The target is an OmpA-like domain-containing protein from Caulobacter. The site is a largely helical surface with adjoining loops, where acidic side chains lie beside a small hydrophobic patch.

Target sequence: MQRRTFIIGTAALSAIPALASAEAGWSPPLIIRFAPGSAEIDRHAVGQLEGFKAAFEARANPRNGDSIRVTGHMDEAERRQNLRDLPQQRADAVVEALADLGMQRGRARARRSLDRLVDVAGPSADNRVVLLSWRVAS

The starting binder, an antibody Fv: VH: QVQLVQSGAEVKKPGSSVKVSCKASGYTSSSGRISWVRQAPGQGLEWIGGISLLLGRENYNAKFQGRVTITVDKSTTTAYMELSSLRSEDTAVYFCARRPYSTTSDRGIVWGQGTTVTVSS VL: DIQMTQSPSSLSASVGDRVTITCKASQSIKDYLAWYQQKPGKAPKFLIYAASSRASGVPDRFSGSGSGTDFTLTISSLQPEDFATYFCQQYYDPKDTFGQGTKLEIK

A model of the two together, with the target as the first chain:
């Protein structure tokens, strides 16, 4: 069973579109982008999270206790600056923004990725992201 | 380091209103909530409501719905709580607080010093 | 809204005693529970988050346990400075709710 599909060890140029194709058993990922060195949620991200929350609430199975996977990432320039907490800080900020929009915090699990999302050795807007998806019942 | 500094003590008559301010200083995050909590003499903590510093979106305890208005001025990072139609049982210390939000960190949790509101004729 | 019920409402104990205070939620809050200590005339002091994690600077004698609906704060060896009122708070839901408090008095 395929469990590893988000981390594309191949073409950096196509990584974001491949992630948009969704891992089996998960909704298509929402991508929240961040400025260098920052975990700040801007107004564009709030709009994205509003849409995601509405879609989750319309489709989630409450009897299964469905939850949202929230995964933080950083780019290689940030890693070289020893900002090791930044992926977790980004994921936590997204969960708190969802809570500000009225979602119960226990619906979303914030975690950090140990791996870069896109194979780029320097600054990368495509690595300065948080990915959100929820479990899809098959 | 975040500090919450509240406005000074107030003495009010029944039927009037009070507006308490809560200024965040040393603030470094645009997210999170300020909660308003009161404590009558000899009593426990009672949540009044809260507001998102990012969104300006408020929520209220149903007990206070209709008598309380919570707002934020984002330019000064100051939250306000206004309680109207005051009664003697509204006599309490009013606190603002940054609330817990994470299961992995204790950062950013802080209480204001409290504002005593006395309602008497 | 999620209701938090503490027990007991008051407790008398001696220095050196082990004390326990309980907090019950009206629905599951997983581990999204905080404990506070409050002395008269002071703002509450944060003790425990995530049901069992001590805040920075909180002595080892304070411990929290539980998940779901049933939670416990334990003081393993009571010190003179521990006589205070203790509150639980859920933060699973953005609408905060507090327990009514437990007053811990010297016997």

Numbering runs sequentially along each chain and follows no antibody scheme. All structures and binding effects here are computed, not measured.

At the start, heavy-chain Leu54 and Leu55 cover target Ile41, Val46 and Leu101, while heavy-chain Arg33 and Ser52 hold target Asp100. The light chain lies along target Ala99 to Gly106. Each variant is built on, and compared with, the best design so far: the incumbent.

Q: With light-chain K30H, is binding tightened or loosened?

A: Greatly loosened, by the prediction. Lys30, in CDR-L1, hydrogen-bonds to the backbone of target Gly106, whereas the histidine variant cannot be placed reliably on the target. Histidine is shorter and mostly uncharged, so it may lack the reach or charge this position needs.

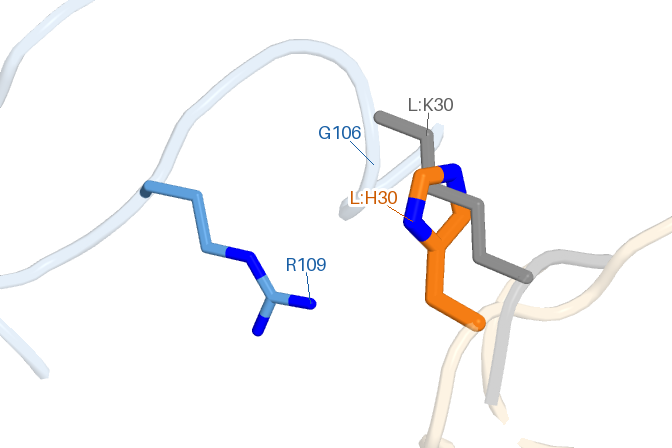
Light-chain K30H near target Gly106 and Arg109, with the old side chain gray, the new one orange and target residues blue. Here and below, any dashes link polar atoms that lie close in one sampled model; the text follows the consensus of the predictions, so the two can differ.

Q: Would you say that heavy-chain S31N binds more tightly or more loosely than the incumbent?

A: More tightly, as computed, and it becomes the incumbent. Ser31, in CDR-H1, has no steady contact, but asparagine hydrogen-bonds to target Glu40, probably because its amide reaches farther than a hydroxyl. Heavy-chain Ser29 also gains a hydrogen bond to Glu40, and heavy-chain Arg57 a salt bridge to target Glu50.

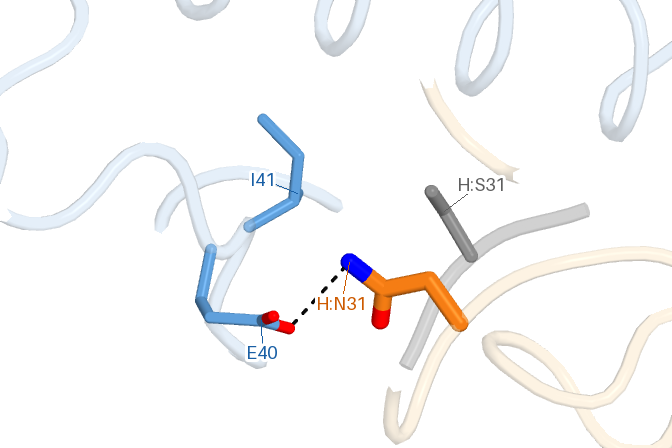
Heavy-chain S31N beside target Glu40 and Ile41.

Q: What happens to binding in the heavy-chain S102R variant?

A: It is predicted to go down. In CDR-H3, serine and arginine alike only graze target Asp92, so the added charge earns no salt bridge. The newly gained bonds to target Glu40 and Glu50 disappear, suggesting that the bulky side chain shifts the binder.

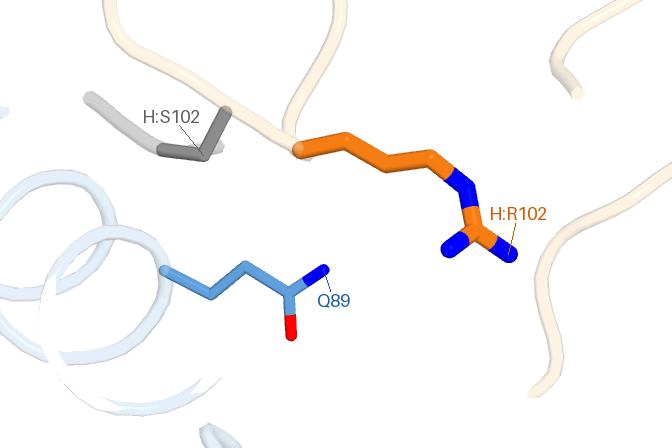
Heavy-chain S102R near target Gln89, with the old binder laid onto the new pose.

Q: Consider heavy-chain Y101E. Is it worth it?

A: Probably not; binding is predicted to fall. Tyr101, in CDR-H3, rests against target Ala93 and Glu96. Glutamate still touches Glu96 and adds a backbone hydrogen bond to target Arg105, but it brings two negative charges together, and heavy-chain Asn31 loses its bond to target Glu40. Repulsion and the missing ring plausibly outweigh some new packing elsewhere.

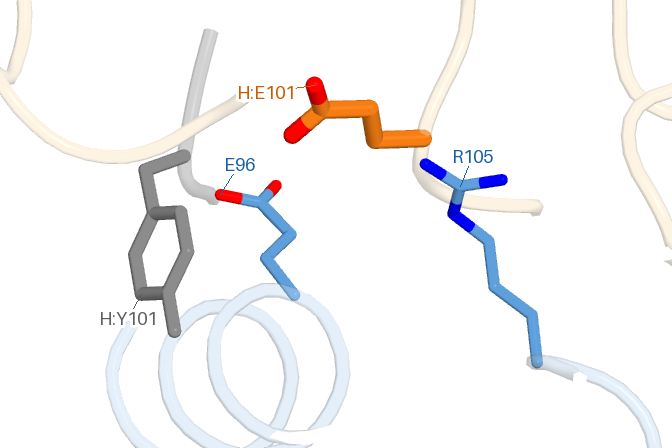
Heavy-chain Y101E with target Glu96 and Arg105, the old binder overlaid on the new pose.

Q: Rate heavy-chain Y101W: does it help, hurt or do neither?

A: Neither, in the model, so tyrosine stays. Tryptophan trades the packing on target Ala93 and Glu96 for glancing contact with Gln89, Asp92 and Glu96. Elsewhere, new hydrogen bonds to target Glu40 and Asp92 may offset losses that include the salt bridge to Glu50.

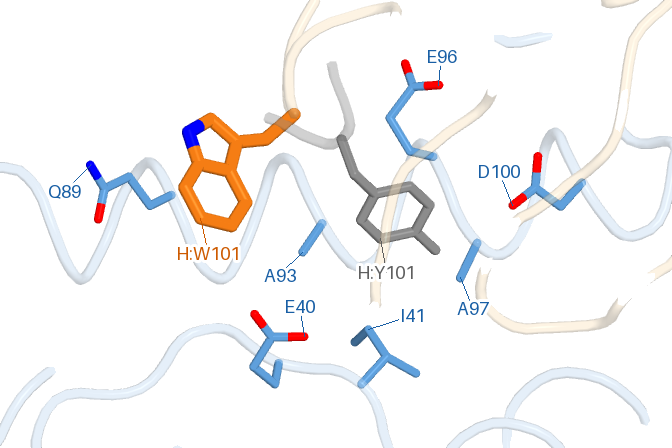
Heavy-chain Y101W among target residues including Gln89, Ala93 and Glu96.

Q: With light-chain P94K, does binding tighten or loosen?

A: It is expected to loosen. Pro94, in CDR-L3, nestles against target Ala99, Gly102 and Met103. Lysine instead hydrogen-bonds to the backbone of target Asp100. Contacts with target Asp92 and Arg105 appear elsewhere, but the heavy chain loses its bonds to Glu40 and some packing on Val46. Compact proline may seat the whole binder better.

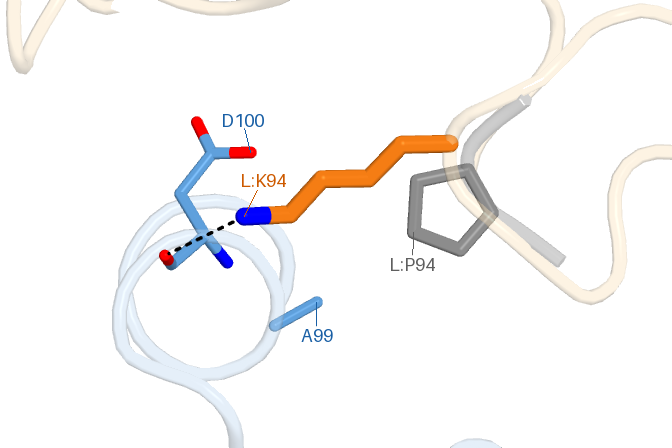
Light-chain P94K near target Ala99 and Asp100, with the old binder laid onto the new pose.

Q: Can you tell me whether heavy-chain T103G binds more tightly or more loosely than the incumbent?

A: Neither; it is predicted to bind about as well, and is not kept. Thr103, in CDR-H3, hydrogen-bonds to target Asp92 through both backbone and side chain, while glycine merely brushes it. Those bonds apparently add little, perhaps because water serves Asp92 equally well.

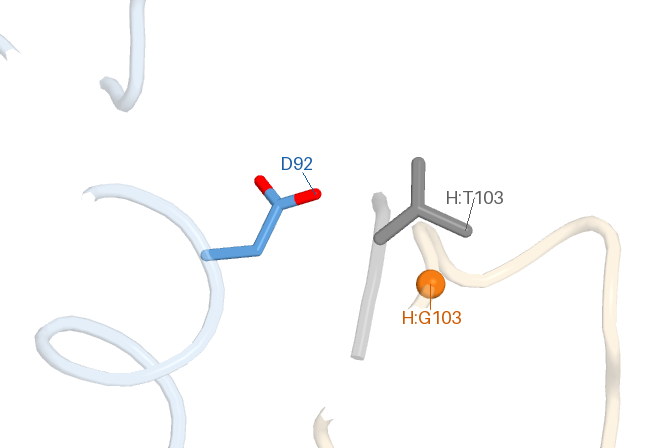
Heavy-chain T103G beside target Asp92.

Q: What happens to binding with heavy-chain L54V and light-chain Y92S together?

A: Predicted binding drops sharply. Leu54, in CDR-H2, covers target Ile41 and Val46. Tyr92, in CDR-L3, lies against target Gln104 and Gly106 and bonds backbone to backbone with Arg105. The variant yields no trustworthy complex. Both substitutions shorten a packing side chain, and either could be responsible.

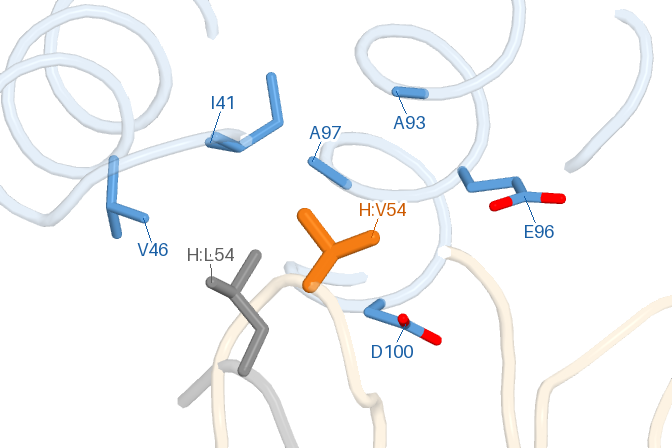
Heavy-chain L54V with target residues including Ile41, Val46 and Asp100.

Q: Suppose we pair heavy-chain T104D with light-chain P94A. Is that worthwhile?

A: Probably not; a large loss is predicted. The backbone of Thr104, in CDR-H3, hydrogen-bonds to target Asp92, and Pro94 contacts target Ala99, Gly102 and Met103. The new arrangement is too uncertain to read. Aspartate might repel Asp92 and alanine might pack less well, but the effects cannot be separated.

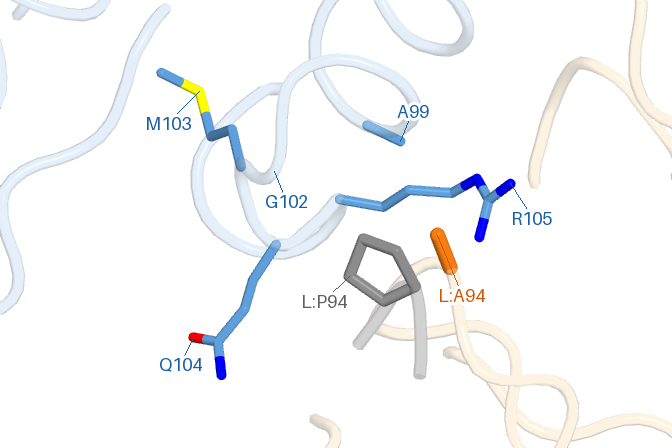
Light-chain P94A beside target Ala99 and Gly102 through Arg105.

Q: How would you rate heavy-chain G32Y: helpful, harmful or neutral?

A: Neutral, as computed, and the incumbent stands. Gly32, in CDR-H1, scarcely meets target Asp100, and tyrosine finds no lasting partner, so its ring presumably lies clear of the target. A new hydrogen bond from heavy-chain Ser102 to target Asp92 brings no evident benefit.

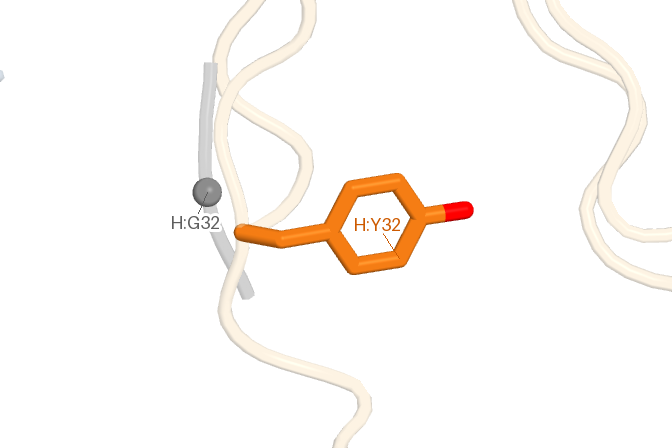
Heavy-chain G32Y, with no target residue close enough to draw.

Q: With light-chain D93T and K95P, is binding tightened or loosened?

A: Tightened, by the prediction, and both join heavy-chain S31N in the incumbent. In CDR-L3, Asp93 touches and hydrogen-bonds to target Gln104, and threonine gives that up. Position 95 has no steady contact before or after. Neighbouring light-chain Tyr92 and Pro94 also lose contacts, yet heavy-chain Asn31 now presses against target Glu40 and bonds to the backbone of Ile41, and heavy-chain Arg33 packs against target Asp100. A reshaped loop, perhaps stiffened by proline, may let the heavy chain settle closer, though neither substitution can be credited alone.

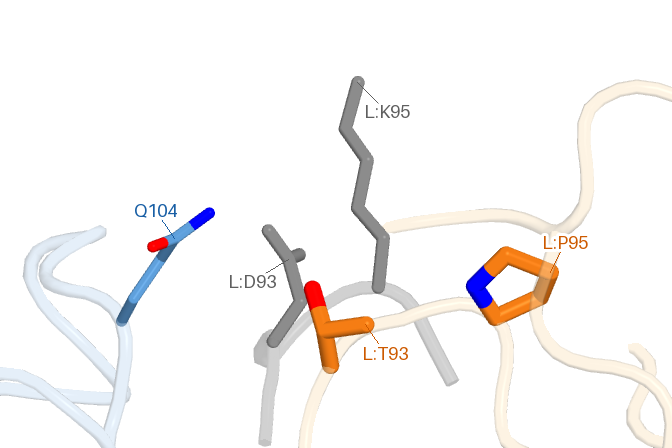
Light-chain D93T and K95P near target Gln104.

Q: Would you expect heavy-chain S102G to bind more tightly or more loosely than this incumbent?

A: Far more loosely, in the model. Ser102 now leans on target Gln89, and with glycine no dependable binding position emerges. Losing that contact while making CDR-H3 more flexible may explain it.

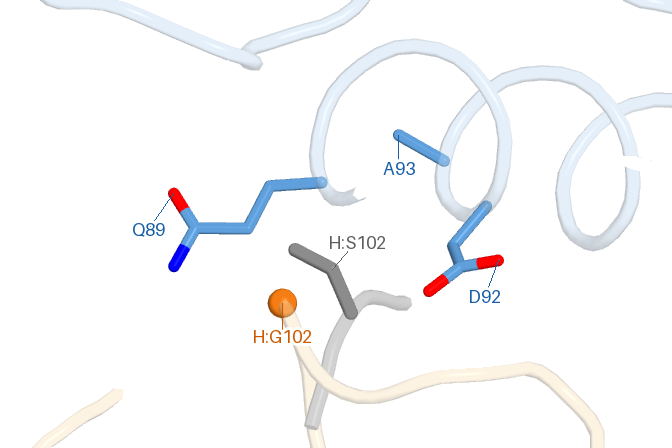
Heavy-chain S102G near target Gln89, Asp92 and Ala93.

Q: What happens to binding when heavy-chain S102G comes with heavy-chain S105A?

A: It is predicted to fall steeply. Ser105, also in CDR-H3, has no steady contact to lose, but the serine against target Gln89 is gone and the complex is again uncertain. S102G alone suffices for such a loss, and S105A does not rescue it.

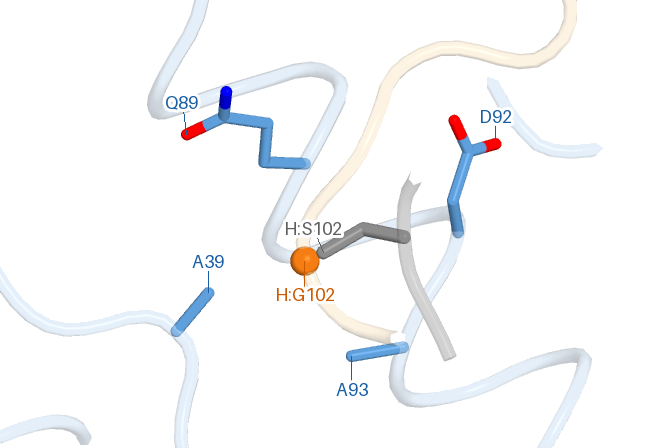
Heavy-chain S102G with target Ala39, Gln89, Asp92 and Ala93.

Q: Take heavy-chain S52N with heavy-chain S102T. Are they worth making?

A: Probably not; much weaker binding is predicted. Ser52, in CDR-H2, touches and hydrogen-bonds to target Asp100, while Ser102 meets target Gln89. No reliable new contacts can be assigned. Both replacements are larger and might crowd a close fit, but neither is tested alone.

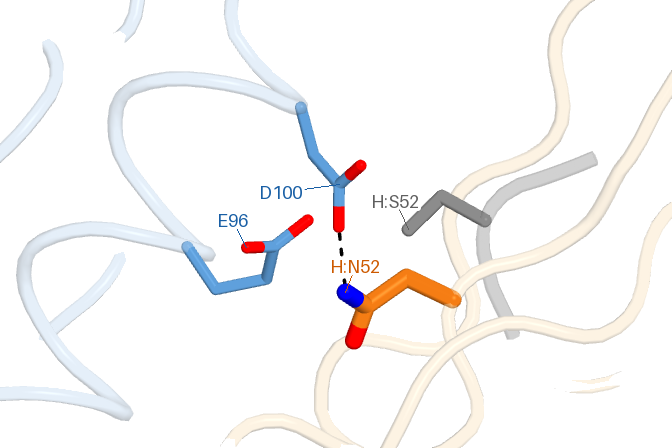
Heavy-chain S52N near target Glu96 and Asp100.

Q: Rate heavy-chain G32K with heavy-chain L55N: helpful, harmful or neutral?

A: Very harmful, as computed. Gly32 only skims target Asp100, whereas Leu55, in CDR-H2, fits against target Val46, Asp100 and Leu101. The variant finds no convincing placement. A polar amide on that hydrophobic patch is a plausible cause, although tolerance of tyrosine at position 32 does not clear lysine.

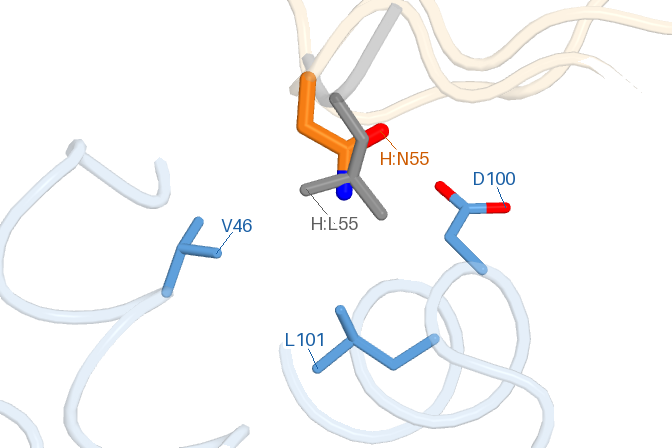
Heavy-chain L55N beside target Val46, Asp100 and Leu101.

Q: With heavy-chain L54H and light-chain Y32Q, does binding tighten or loosen?

A: It is predicted to loosen greatly. Leu54 contacts target Ile41 and Val46, and Tyr32, in CDR-L1, lies against target Arg105. Where their replacements sit is unresolved. Histidine may suit the hydrophobic patch poorly, and glutamine offers arginine no aromatic face; either or both could matter.

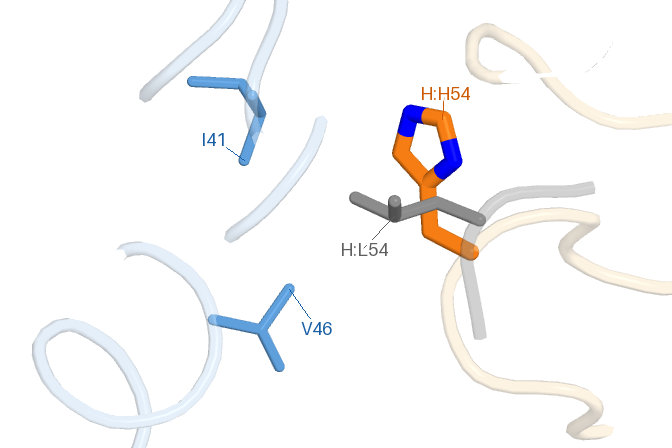
Heavy-chain L54H near target Ile41 and Val46, with the variant laid onto the earlier design's pose.

The best design carries heavy-chain S31N and light-chain D93T and K95P. It is predicted to bind far better than the start, with moderate confidence in the modelled interface.

Final sequence: VH: QVQLVQSGAEVKKPGSSVKVSCKASGYTSSNGRISWVRQAPGQGLEWIGGISLLLGRENYNAKFQGRVTITVDKSTTTAYMELSSLRSEDTAVYFCARRPYSTTSDRGIVWGQGTTVTVSS VL: DIQMTQSPSSLSASVGDRVTITCKASQSIKDYLAWYQQKPGKAPKFLIYAASSRASGVPDRFSGSGSGTDFTLTISSLQPEDFATYFCQQYYTPPDTFGQGTKLEIK

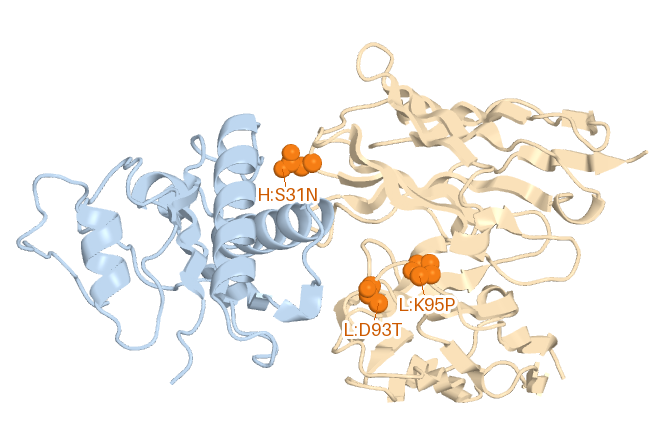
The whole final complex, target pale blue and binder pale orange, with side chains that differ from the start as orange spheres.

What, then, does this target want? On the heavy chain, the predictions favor hydrogen-bond donors and positive charge facing the target's acids: Asn31 at Glu40, Arg33 and Ser52 at Asp100, and Arg99 at Glu96. They favor an aromatic ring at heavy-chain 101 and serine at 102. Heavy-chain Leu54 and Leu55 appear worth keeping over the hydrophobic patch, though that evidence comes from paired substitutions.

On the light chain, the predictions favor Lys30, which in the final model reaches target Asp66 and Gly106, along with proline at 94 and the Thr93 and Pro95 pair. More tentatively, they favor light-chain Tyr32 and Tyr92 against target Arg105. They argue against placing an acid beside target Glu96, putting glycine or arginine at heavy-chain 102, and making the packing residues smaller or more polar.